# Design review: a helical minibinder against an archaeal PadR-domain protein

The target is an archaeal protein containing the N-terminal domain of a PadR transcription regulator.

Target sequence: MEKVSPLRRLEKTLSVGNMWIYILSLAKKNGVYAYSLSEGIEKKFGFSPSRLMCYLVLYRLEAEGLIRSKFVQRRKYYFATEKGGKALREAKKHLQAIAAGL

Starting design, 90 residues: SREMKIKILEKQIKIVEKQMAPLLKAGESIAKIMDDLNKEIEKNDDEENKKRAEEIKELKKIMKFIGKGGYGKLDKIKDELEEELDEAKQ

All structures here are modeled, so every effect on binding is a prediction and not a measurement.

The binder lays two helices against the target. On the first, Glu28 meets target Ser50, Arg51 and Leu52, while Asp35 sits among target Tyr35, Arg51 and Tyr55. The end of that helix and the following loop reach target Arg74 and Arg75. The second helix crosses target Leu52, Tyr55 and Tyr59, then offers acidic side chains to target Lys12 and Arg9.

Each trial modifies the working design, meaning the best so far, and is compared with it. Every replacement is in the binder.

## The first helix and the loop

Trial 1 is Asp35→Ile/Asn44→Tyr. Asp35 forms a salt bridge with target Arg51, hydrogen-bonds to target Tyr55 and rests against target Tyr35. The backbone of Asn44 hydrogen-bonds to target Arg74. In a word, the predicted binding is worse, and by a wide margin. The variant cannot be placed reliably on the target, so its contacts are unknown. Isoleucine cannot make aspartate's polar bonds, a plausible cause, though Tyr44 may contribute.

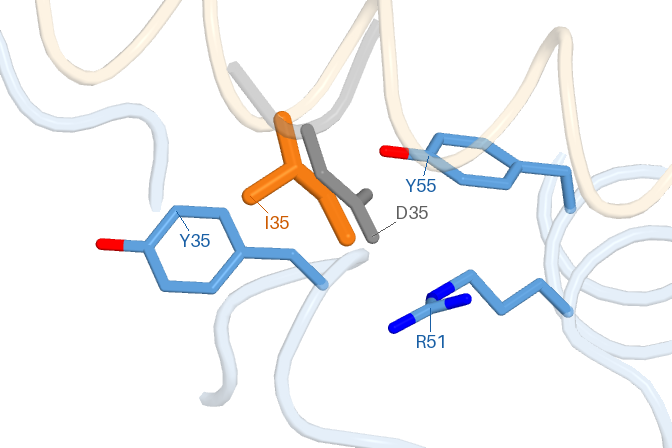
Asp35→Ile, laid onto the earlier design's pose, with the old side chain in gray, the new one in orange and target Tyr35, Arg51 and Tyr55 in blue. Here and below, any dashes link polar atoms that lie close in one sampled model; the text counts only contacts that most of the models share.

Trial 2 is Glu28→Asn. Glu28 touches target Ser50 and Arg51, hydrogen-bonding to that serine and to the backbone of target Arg51 and Leu52. Under this replacement, predicted affinity moves sharply upward. Asn28 keeps the backbone bonds and gives up the serine, while binder Lys32 now meets target Arg51 and binder Met63 reaches target Tyr59. The shorter, neutral side chain probably lets the helices settle closer without burying a charge. Asn28 is carried forward.

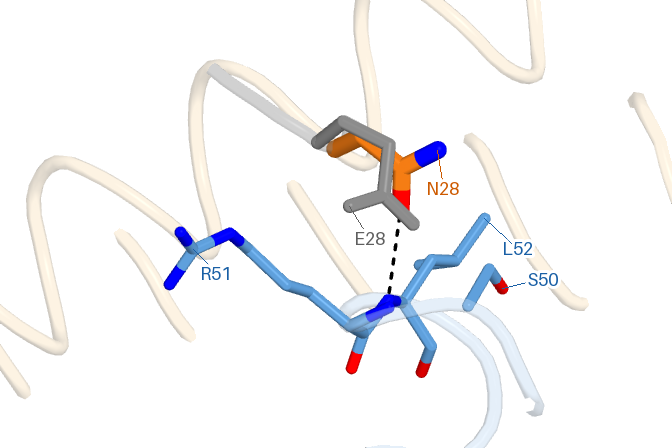
Glu28→Asn beside target Ser50, Arg51 and Leu52.

Trial 3 is Ile41→Leu/Asp45→Asn. Both original residues hold target Arg74, Ile41 through a backbone hydrogen bond and Asp45 through a salt bridge. The computed verdict is greatly reduced binding. Both new residues only graze the arginine, binder Glu42 loses its backbone bond to it, and the contacts gained in trial 2 disappear. Removing the charge or reshaping the helix end may loosen the loop.

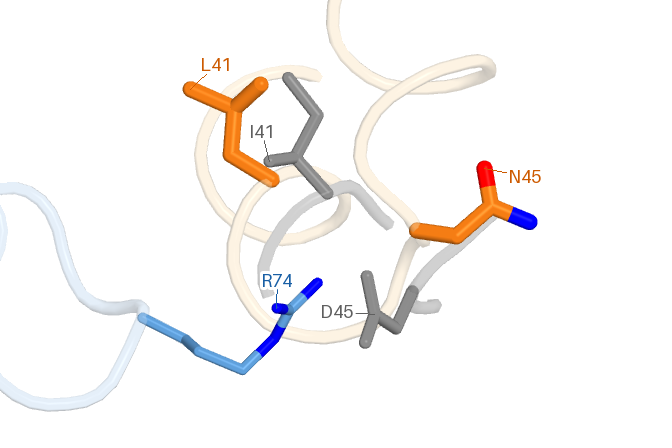
Ile41→Leu/Asp45→Asn beside target Arg74.

## The central hydrophobic face

Trial 4 is Lys60→Gln, at a residue lying against target Tyr59. On a quick pass, the model suggests it is binding-neutral. Gln60 makes the same contact, which apparently needs no positive charge. The working design keeps Lys60.

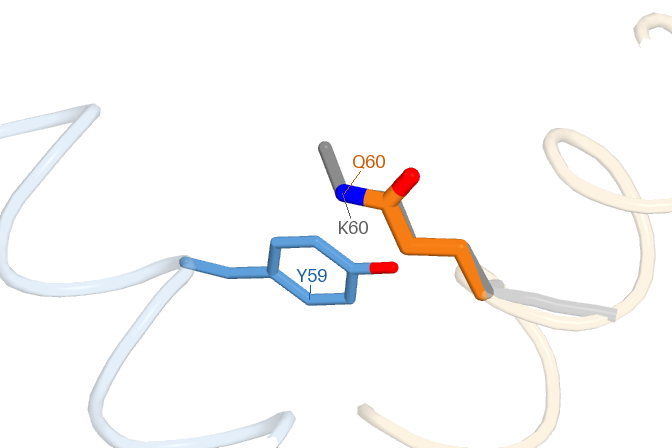
Lys60→Gln beside target Tyr59.

Trial 5 is Met63→Leu/Lys68→Phe. Met63 touches target Leu52, Tyr55 and Tyr59, whereas Lys68 has no lasting partner. Given this pair, the variant is expected to surpass the working design in binding. Leu63 stays on target Leu52 and Tyr55, Phe68 covers target Leu56 and Tyr59, and binder Tyr71 gains target Leu52. An aromatic ring likely suits this nonpolar surface better than a flexible, charged lysine. Both replacements are carried forward.

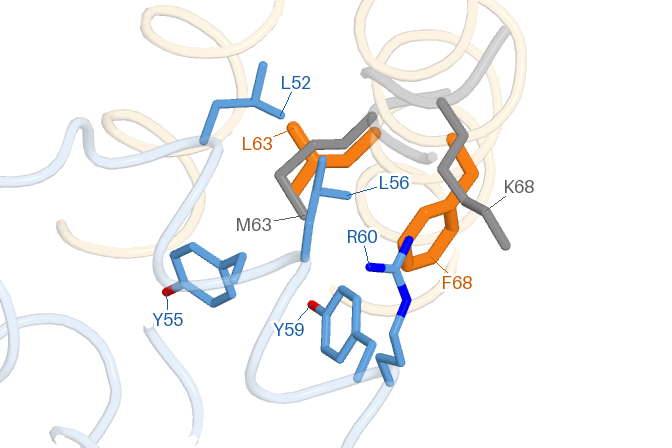
Met63→Leu/Lys68→Phe with target Leu52, Tyr55, Leu56, Tyr59 and Arg60.

## Around target Tyr35

Trial 6 is Glu42→Asp/Asp45→His. Glu42 hydrogen-bonds to target Tyr35, pairs with target Arg75 and holds target Arg74 through its backbone. Asp45 also pairs with that Arg74. Summed up in a word, the prediction is worse. Asp42 keeps the tyrosine bond but shifts toward target Tyr33 and Lys76, and His45 merely touches target Arg74. The salt bridges vanish, as do the backbone bonds from binder positions 41, 42 and 44 to target Arg74, which probably explains the decline.

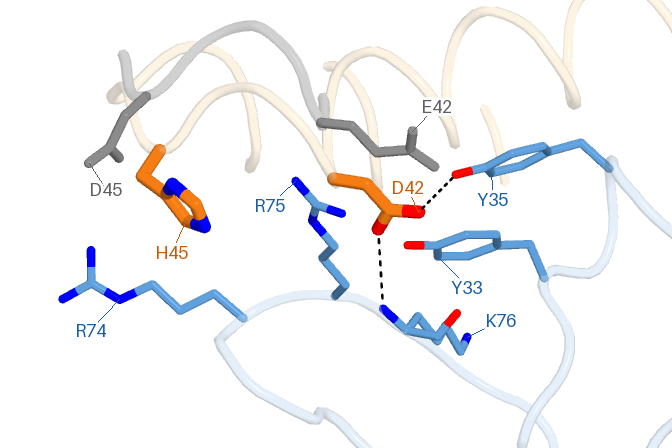
Glu42→Asp/Asp45→His with target Tyr33, Tyr35, Arg74, Arg75 and Lys76.

Trial 7 is Asp35→Leu/Asp86→Gln. Asp35 bonds to target Arg51 and Tyr55, while Asp86 hydrogen-bonds to target Ser5 and pairs with target Arg9. Under these replacements, modeled affinity moves steeply downward. Leu35 lies against target Ala34 and Tyr35, and Gln86 against target Ser5, with none of the former polar bonds. Binder Glu42 also switches from target Tyr35 to Tyr33. Lost charge pairing at either site could be responsible.

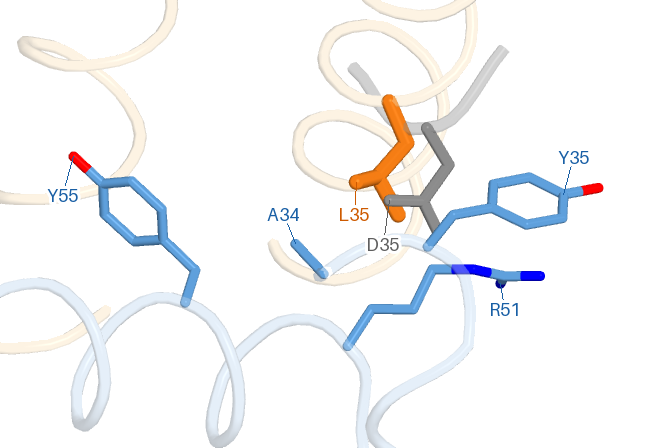
Asp35→Leu among target Ala34, Tyr35, Arg51 and Tyr55.

Trial 8 is Met34→Ile/Asp35→Glu. Both original residues touch target Tyr55, and Asp35 pairs with target Arg51. The predicted verdict is much weaker binding. Glu35 preserves the salt bridge and hydrogen bond, but Ile34 hardly reaches the target, and contacts with target Tyr35 and Arg74 thin out near the loop. The longer acid may displace the helix, or the branched isoleucine may fit poorly where methionine lay.

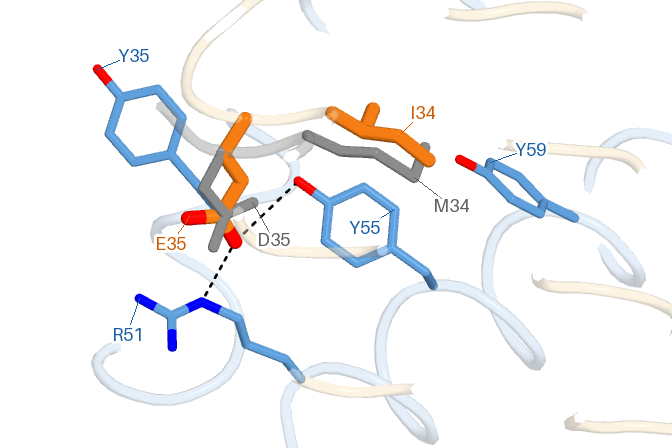
Met34→Ile/Asp35→Glu among target Tyr35, Arg51, Tyr55 and Tyr59.

## Around target Leu56 and Tyr59

Trial 9 is Leu63→Met/Phe68→Ala. Leu63 sits on target Leu52 and Tyr55, and Phe68 on target Leu56 and Tyr59. At a glance, the pair seems to hurt predicted binding. Met63 adds target Tyr59, but Ala68 scarcely reaches target Leu56, and binder Tyr71 leaves target Leu52. Alanine is probably too small to cover this patch.

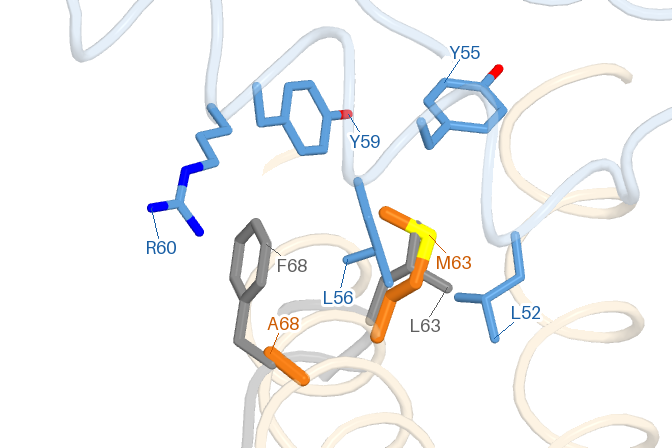
Leu63→Met/Phe68→Ala with target Leu52, Tyr55, Leu56, Tyr59 and Arg60.

Trial 10 is Lys43→Glu/Phe68→Lys. Lys43 only brushes target Arg74, while Phe68 covers target Leu56 and Tyr59. Given these changes, the variant is expected to fall short of the working design in binding. Glu43 remains peripheral and Lys68 finds no stable contact. With Leu63 still present, this points to the ring as the useful part of trial 5, although an effect of Glu43 is not excluded.

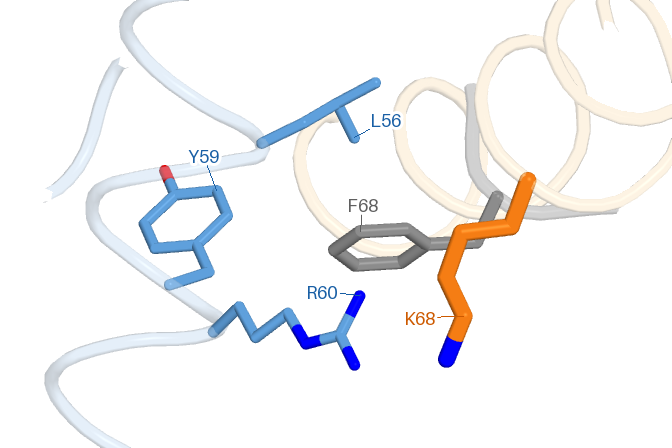
Phe68→Lys with target Leu56, Tyr59 and Arg60.

## Around target Arg51

Trial 11 is Lys32→Asp/Asp75→Gln. Lys32 leans on target Arg51, and Asp75 forms a salt bridge with target Lys12. The one-word summary of modeled binding is worse. Despite its complementary charge, Asp32 hardly meets the arginine. Gln75 loses the lysine, which pairs with binder Glu82. The cost may come from shorter reach at position 32, lost charge at 75, or both.

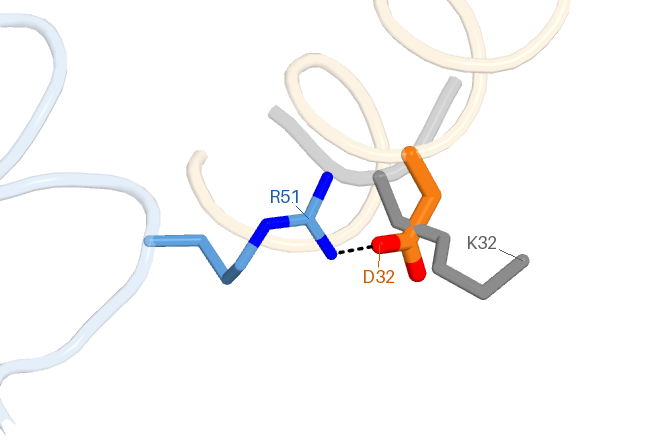
Lys32→Asp beside target Arg51.

Trial 12 is Ala31→Ser/Asp35→Ser. Ala31 nestles against target Arg51 and Tyr55, the same residues Asp35 bonds to. Under this pair, computed affinity drops a long way. No dependable bound arrangement emerges, so contacts cannot explain the result, though serine cannot replace aspartate's charge.

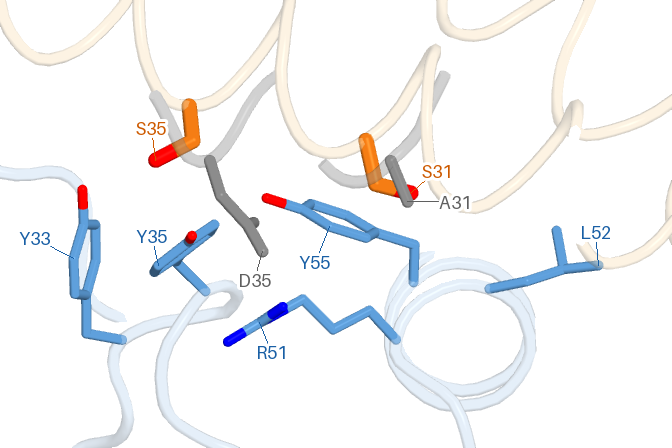
Ala31→Ser/Asp35→Ser with target Tyr33, Tyr35, Arg51, Leu52 and Tyr55.

## The target's N-terminal end and the central site

Trial 13 is Gly72→Leu/Asp86→Leu. Gly72 makes no consistent contact, and Asp86 bonds to target Ser5 and Arg9. The verdict from the prediction is improved binding. Leu72 reaches target Met53 and Leu56, and Leu86 lies across target Val4, Ser5, Pro6 and Arg9. Binder Glu82 and Leu85 gain target Val4, and binder Lys14 meets target Met1. The added nonpolar contact appears to outweigh the lost polar bonds, though neither leucine is tested alone. Both are carried forward.

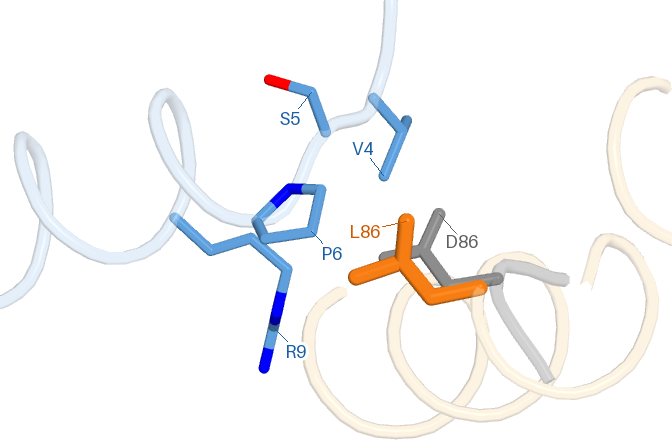
Asp86→Leu with target Val4, Ser5, Pro6 and Arg9.

Trial 14 is Lys14→Leu, at the residue touching target Met1. On a quick reading, it seems neutral for predicted binding. Leu14 has no persistent partner, suggesting that this contact with the target's terminus is worth little. Lys14 stays.

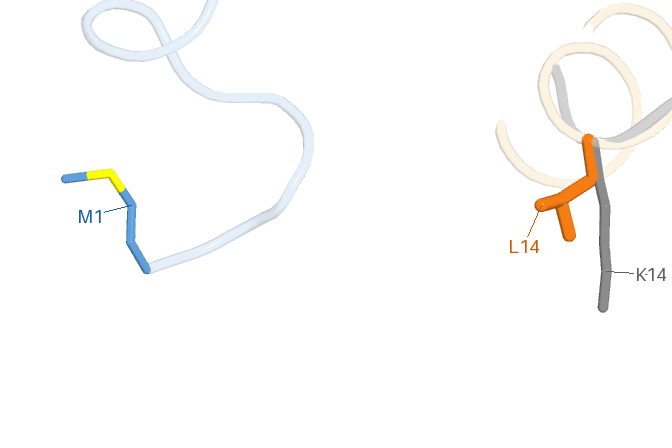
Lys14→Leu with target Met1.

Trial 15 is Asp35→Ser/Glu82→Gln. Asp35 bonds to target Arg51 and Tyr55, while Glu82 touches target Val4 and pairs with target Arg9. Given this pair, the variant is expected to bind less well than the working design. Ser35 keeps the bond to target Tyr55 but not the salt bridge. Gln82 disengages, and binder Leu85 and Leu86 lose target Val4. Either missing charge could account for the decline.

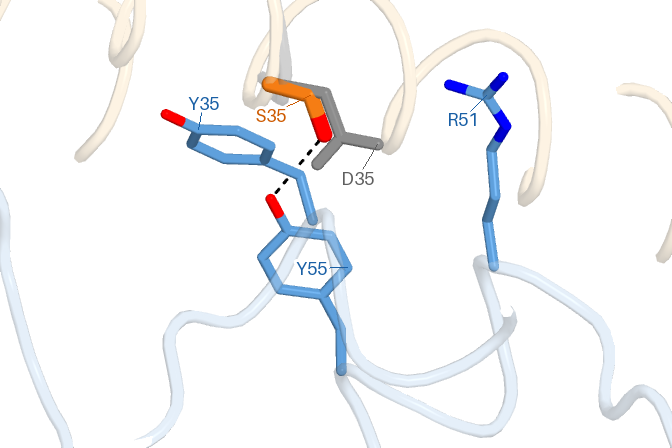
Asp35→Ser among target Tyr35, Arg51 and Tyr55.

Trial 16 is Ala31→Ser/Glu83→Leu. Ala31 contacts target Arg51 and Tyr55, and Glu83 only skims target Arg9. In a word, the predicted effect is neutral. Ser31 keeps alanine's contacts, and Leu83 meets the arginine without evident benefit. Serine thus seems tolerated at position 31, which casts suspicion on Asp35→Ser, or the combination, in trial 12. Neither replacement is kept.

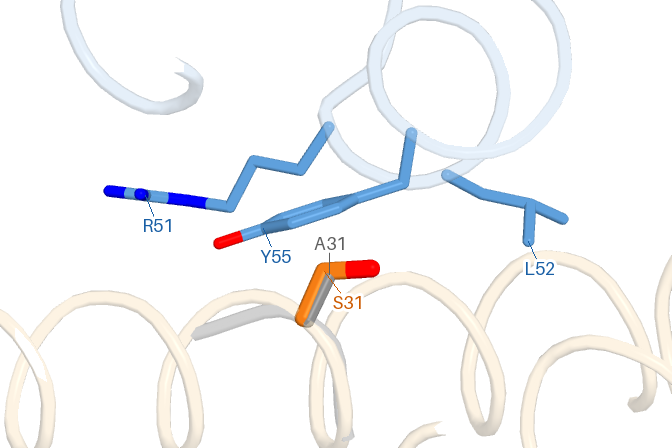
Ala31→Ser with target Arg51, Leu52 and Tyr55.

## The whole interface

The best design comes from trial 13 and carries Glu28→Asn/Met63→Leu/Lys68→Phe/Gly72→Leu/Asp86→Leu. It is predicted to bind far better than the start, with a confidently modeled interface.

Final sequence: SREMKIKILEKQIKIVEKQMAPLLKAGNSIAKIMDDLNKEIEKNDDEENKKRAEEIKELKKILKFIGFGGYLKLDKIKDELEEELLEAKQ

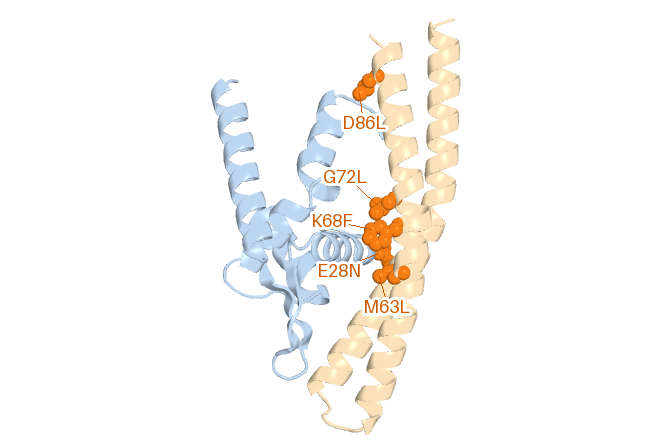
The final complex, with the target in pale blue, the binder in pale orange and side chains that differ from the start as orange spheres.

On the binder's first helix and loop, the predictions favor closely fitted polar side chains. Asn28, bonding to the backbone of target Arg51 and Leu52, is the only gain traced to a single replacement. Asp35 serves target Arg51 and Tyr55, beside a small residue at 31, while Glu42 and Asp45 hold target Arg75 and Arg74.

On the second helix, they favor hydrophobic bulk: Leu63, Phe68 and Leu72 over the target surface from Leu52 to Tyr59, and Leu86 by target Val4 and Pro6. Between these patches, acids at binder positions 75, 79 and 82 complement target Lys12 and Arg9. Binder positions 14, 31, 60 and 83 show some tolerance.

The predictions argue against removing the ring at binder position 68, disturbing the loop's hold on target Arg74, or neutralizing Asp75 or Glu82. Above all, they favor keeping Asp35, since every variant that changes it fares worse, even with glutamate. These cautions all rest on paired replacements, so each residue's share remains an inference.